Mutating a minibinder against a bacterial HD/PDEase domain-containing protein

Target sequence: MCTELDQHIKNKILLILKKSPIPEDYEHALNVLKWVENLKPDSDIALQVAALGHDIERALPVEKVKRVDFASYDDFKRAHSENSARIMQKLLSEYPIPRNIIEKVVYLITYHEIGKDGDLDLNILKDADSLSFFEVNLPHYFNREGLRETYSRMLWGYRRLSEGAKVYLKNFHYNKDILNRFLKIVRSK

Starting binder sequence: MLTEEEEDALIREYAEEMVNATDDDSFQAAFDKAEALIASASSRRSRRRLNRELIEALDAADERNNR

Here is the predicted structure of the unmutated complex.
């Protein structure tokens, strides 16, 4: 896949994300890509595209899954990942992208919430996504969801990080002291 | 049988306890009290109001403390 096509695909995904009703989604996608590149400087195009597009369903309110329809957060996140993978497969199929690249993007998005032992790229995406939640999404999530939901979400996001990725959280700081207190407590669990 | 004013006063008190807590156990105890008060509220509207009041009180404490 040529560099011009690579950039065109990334720009297309970002254009869709700019229309998300969730204001931080665009920044989150860029930040996940930033973390992917930091954690794996030789990341391939499939991993980079997966980073940008993993939340694509959120930009499409009619098509997105809804948290209230699921008994557990894990079931919701799985459905969310599967739906984003479906949308990305459909989008990428409109371009002359090698089939194996599309299949890798779909695989990475589908399973990025949980990861898989021994799967380096998948676990890089999982870690990048969770680090970006703490860095970008967390203050917005707090303003919408309140203390209990935010604390619970921080525990979930922390526990899904690899041990090597958890160390990056020690340098995170927030304007709201309550979030700094939550982060300290969560990191001690 | 707490009035809205009494609930608001309690939630603000618990917010101050969270802010002023010197250790994690004291912080957790204040957080648990705030959450118990919210959970005991008679309606979803009241729970949303108390969550908002708690956040506003924490924000006010942040502004006073000047980081």

Every structure and effect on binding described here comes from computation, not experiment.

Problem 1. Binder loop residue A21 only grazes target R181. Should A21S be considered a gain-of-binding mutation?

Solution. No, it is predicted to lose a great deal of binding, so the starting design stays. The model cannot place this binder reliably, which leaves no new contacts to explain the loss.

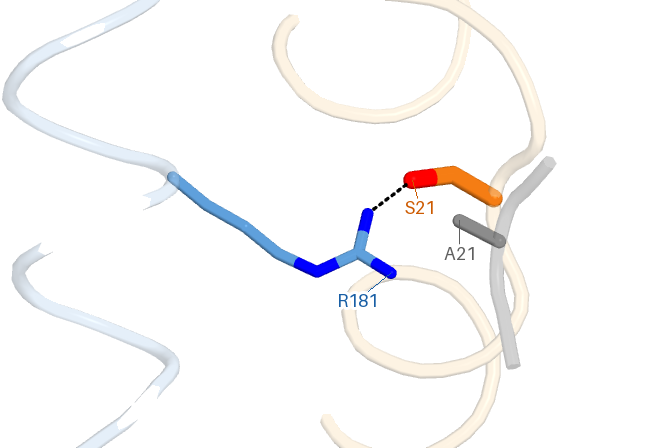
A21S beside target R181, with the old side chain gray, the new one orange and the target's residues blue. Dashes in these pictures mark polar contacts in a single prediction; the text follows the consensus of the predictions, so the two can differ.

Problem 2. In binder helix 3, I55 rests against target L147. Would you keep I55K or drop it?

Solution. Keep it; predicted binding improves, making this the best design so far. K55 still meets L147, adds packing against target F142, and hydrogen-bonds to the backbone of target F142 and E145. Lysine probably suits the spot because its long carbon chain can pack while its amino group reaches backbone oxygens.

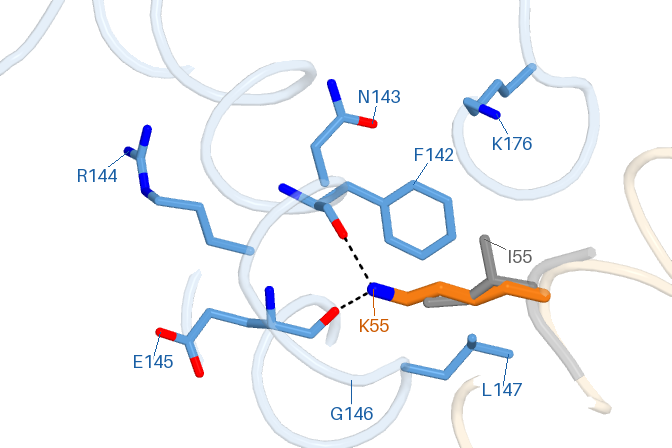
I55K with target residues including F142, E145 and L147.

Problem 3. A39, in binder helix 2, has no lasting contact with the target. Might adding A39D to the I55K design be expected to make it bind more poorly?

Solution. Yes, much poorer binding is expected, and A39 stays. No dependable complex emerges, and the contacts offer no explanation. Aspartate favors helices less than alanine does, so the binder's own fold may suffer.

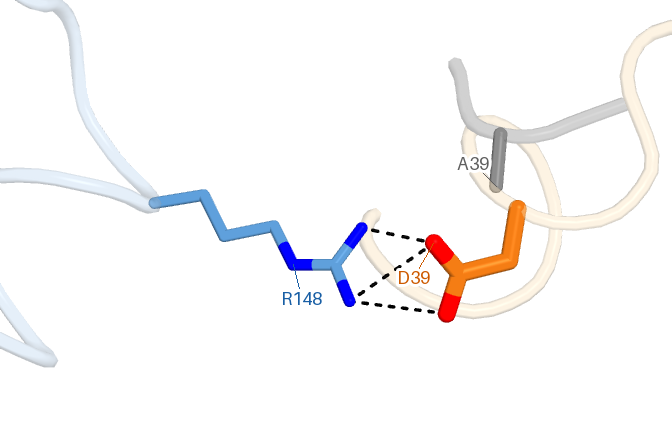
A39D with target R148.

Problem 4. V19, in binder helix 1, brushes target R181. Estimate whether V19Q improves, impairs, or maintains binding.

Solution. It likely impairs binding severely, so V19 is retained. The binder's placement becomes uncertain. Losing so faint a contact hardly explains this; a longer, polar side chain may instead disturb packing within the binder.

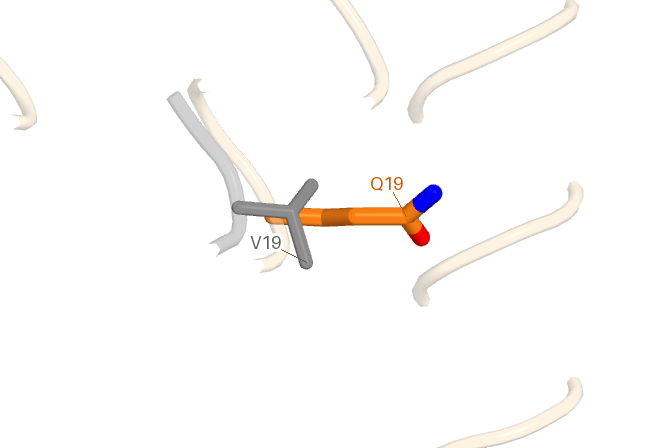
V19Q, with no target residue near enough to draw.

Problem 5. In the best design so far, binder loop residue A21 hydrogen-bonds through its backbone to target R181. Say whether A21D raises binding.

Solution. It doesn't; it sharply lowers predicted binding and is discarded. Although aspartate could in principle pair with arginine, no trustworthy bound arrangement appears. Serine and aspartate both fare badly, suggesting that this loop position prefers a small, nonpolar side chain.

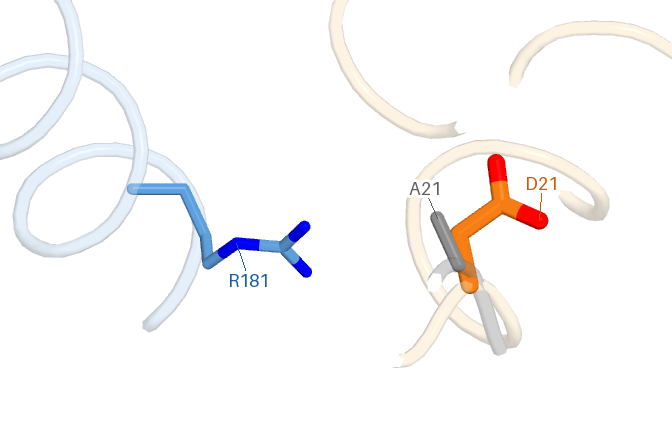
A21D with target R181.

Problem 6. D24, in binder helix 2, forms a salt bridge with target K184 and leans on target I185. Should D24P be considered a gain-of-binding mutation?

Solution. No, it loses binding in the prediction, and D24 stays. P24 only skims K184, although binder V19 gains a backbone hydrogen bond to target R181. Losing the charge pair and the I185 packing probably outweighs that addition.

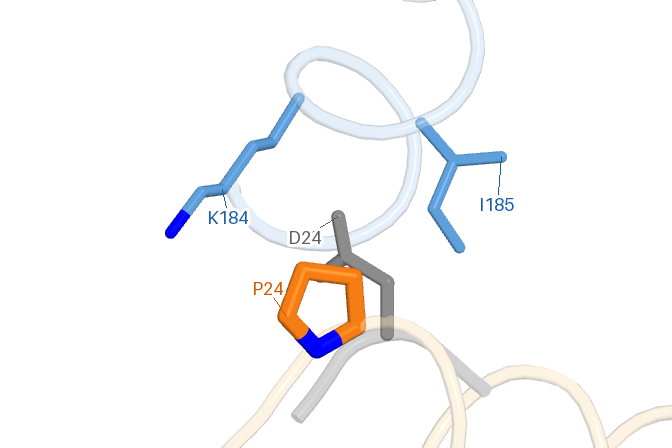
D24P with target K184 and I185.

Problem 7. D24G replaces the same binder aspartate, the partner of target K184 and I185. Would you keep this mutation or drop it?

Solution. Drop it; computed binding suffers greatly, and the model finds no convincing complex. Like proline, glycine cannot make the salt bridge. Its flexibility may also loosen helix 2, which could account for the larger loss.

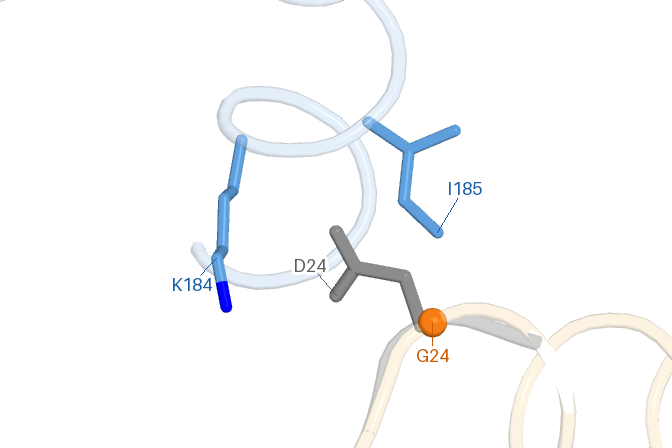
D24G overlaid on the earlier design's pose, with target K184 and I185.

Problem 8. M18, in binder helix 1, hydrogen-bonds through its backbone to target R181, while E35, in helix 2, lies against target R148. Might a design with both M18W and E35Y be expected to bind more poorly?

Solution. Yes, far poorer binding is expected, and neither mutation is kept. The binder has no reliable position on the target. Either bulky aromatic group could crowd the interface, but this design cannot separate their effects.

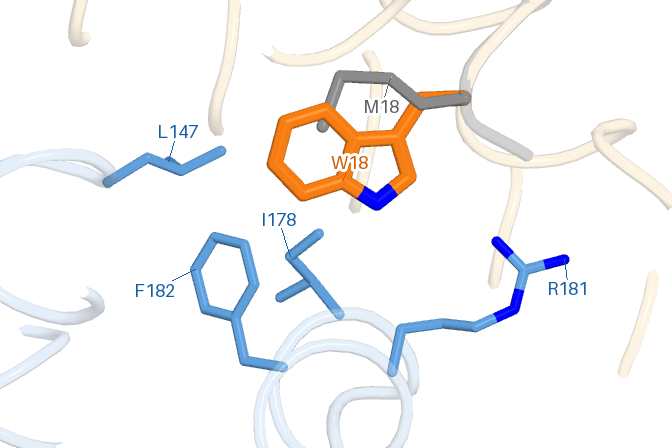
M18W overlaid on the earlier design's pose, with target L147, I178, R181 and F182.

Problem 9. In binder helix 2, F27 packs against target I178, R181, F182 and I185, while Q28 lightly touches target Y151 and I185. Estimate whether F27L with Q28M improves, impairs, or maintains binding.

Solution. The pair likely improves binding and joins I55K in the best design so far. L27 retains only R181 and I185, but M28 settles against Y151 and I185. Binder K55 also gains a hydrogen bond to the backbone of target N143. Two flexible hydrophobic side chains may fit this largely nonpolar patch better, though neither mutation can be credited alone.

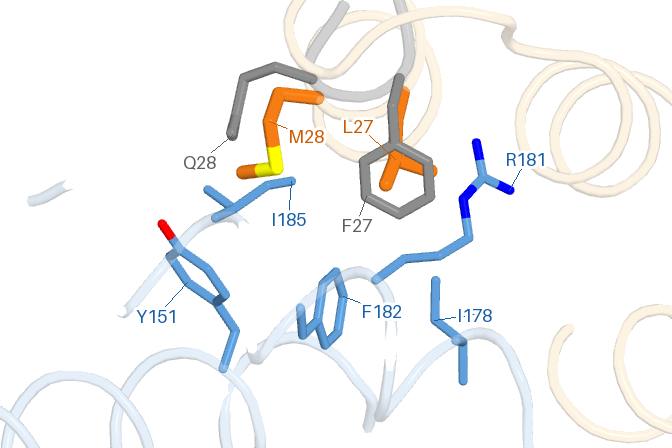
F27L and Q28M with target Y151, I178, R181, F182 and I185.

Problem 10. Binder E35 lies against target R148. D62, in binder helix 3, hydrogen-bonds to the backbone of target D177, close to that residue's own negative charge. Say whether E35L with D62E raises binding.

Solution. It doesn't; it lowers predicted binding, and the design is set aside. L35 still touches R148. E62 packs against D177 and bonds to the backbone of target D177 and I178, with the like charges still close. Binder D24 adds packing against target K184, while binder K55 loses its bond to the backbone of target E145. Removing an acid beside R148 may be costly, but the two mutations are confounded here.

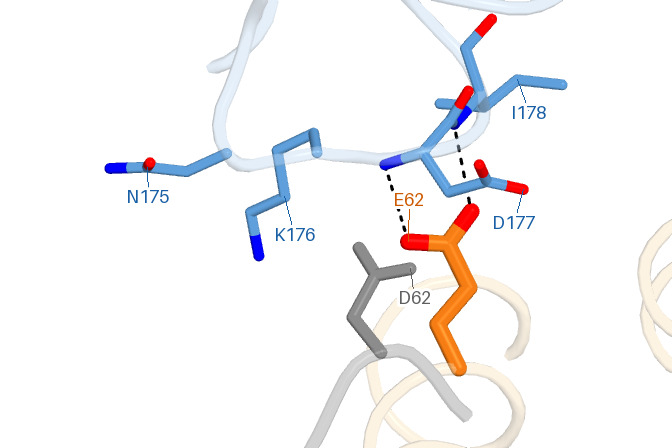
D62E with target N175, K176, D177 and I178.

Problem 11. L37, in binder helix 2, makes no consistent target contact, and binder D62 bonds to the backbone of target D177. Should L37V with D62E be considered a gain-of-binding design?

Solution. Yes, it is predicted to gain binding, and both mutations are carried forward. V37 likewise has no regular target partner. E62 packs against D177, still near its charge, and hydrogen-bonds to the backbone of target I178. Binder N51 now meets target G146. Glutamate's longer reach may help, or valine may adjust how the helices sit; their contributions are not isolated.

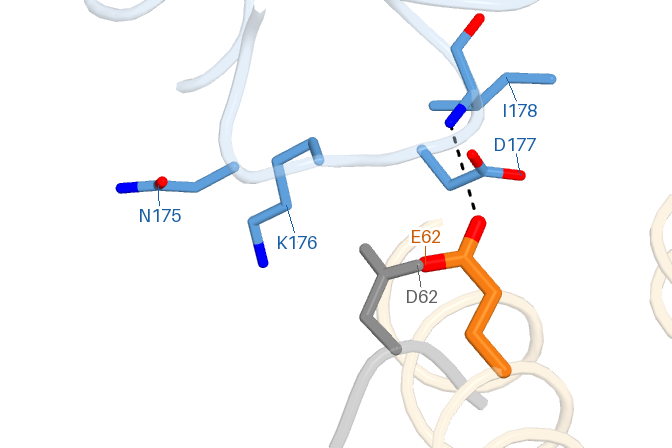
D62E alongside target N175, K176, D177 and I178.

Problem 12. In the best design so far, binder E35 packs against target R148, hydrogen-bonds to its backbone and forms a salt bridge with it. Would you keep E35L alone or drop it?

Solution. Drop it; predicted binding suffers badly. L35 preserves the packing but neither polar interaction, the likely cause of the loss. Other contacts shift too: binder M18 moves from target I178 to L147, for example, and binder K55 loses its bond to the backbone of target F142. This suggests that E35L also hurt the design in Problem 10.

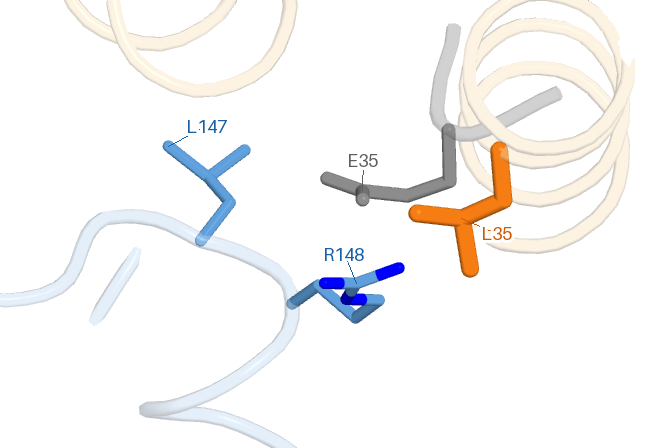
E35L with target L147 and R148.

Problem 13. E35R puts arginine in place of the binder glutamate that pairs with target R148. Might this design be expected to bind more poorly?

Solution. Yes, much poorer binding is expected, so E35 remains. The model settles on no credible complex. A positive charge would plausibly repel R148, and together with the leucine result this points to a need for an acidic side chain.

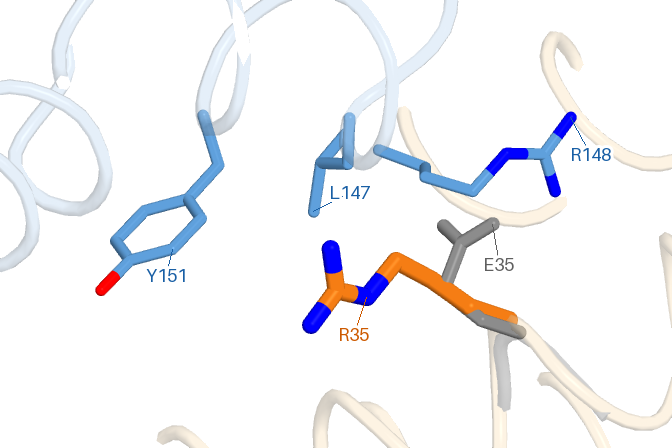
E35R overlaid on the earlier design's pose, with target L147, R148 and Y151.

Problem 14. L58, in binder helix 3, sits against target L147. Estimate whether L58V improves, impairs, or maintains binding.

Solution. It likely maintains binding, and with no clear gain L58 stays. V58 contacts target I178 instead. Binder D24 trades its salt bridge with target K184 for contacts with target Y151 and K189, while binder M18 lets go of target I178 and R181. The gains and losses may roughly cancel.

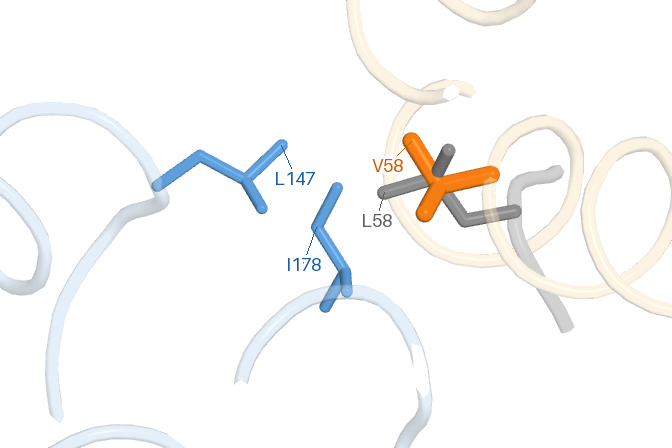
L58V with target L147 and I178.

Problem 15. K55, in binder helix 3, hydrogen-bonds to the backbone of target F142, N143 and E145 and packs against target F142 and L147. Say whether K55L raises binding.

Solution. It doesn't; predicted binding falls steeply, and K55 is retained. The binder can no longer be placed with confidence. Leucine, like the original isoleucine, has no side-chain hydrogen-bond donor, which supports the idea that lysine's amino group matters here.

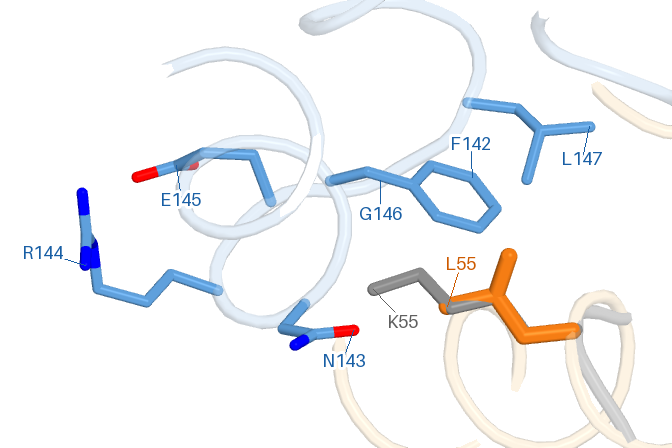
K55L overlaid on the earlier design's pose, with target F142 through L147.

The best design overall carries F27L, Q28M, L37V, I55K and D62E. It has a confidently modelled interface and is predicted to bind far better than the starting design.

Final sequence: MLTEEEEDALIREYAEEMVNATDDDSLMAAFDKAEAVIASASSRRSRRRLNRELKEALDAAEERNNR

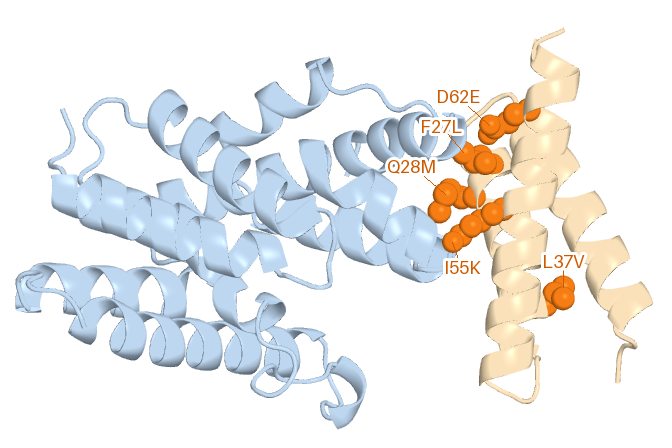
The final complex, with the target pale blue, the binder pale orange and side chains that differ from the start as orange spheres.

The predictions favor a binder with a hydrophobic center flanked by specific polar contacts. Binder L27, M28 and F31 cover the target patch around Y151, F182 and I185, while binder L54 and L58 meet target L147; valine is tolerated at 58. Among the polar positions, the binder does best with lysine at 55 to reach the target backbone at F142, N143 and E145, glutamate at 35 for target R148, and aspartate at 24 for target K184. Binder D59 pairs with target K176 but, like F31 and L54, is untested. The support for binder L27 with M28, and for V37 with E62, applies only to the pairs.

The predictions argue against removing the binder's acids at 24 and 35, making 55 purely hydrophobic, or placing large aromatics at 18 and 35 together. They also disfavor the polar replacements tried at binder V19 and A21, whose backbones hold target R181, and aspartate at 39, even though A39 has no persistent contact with the target.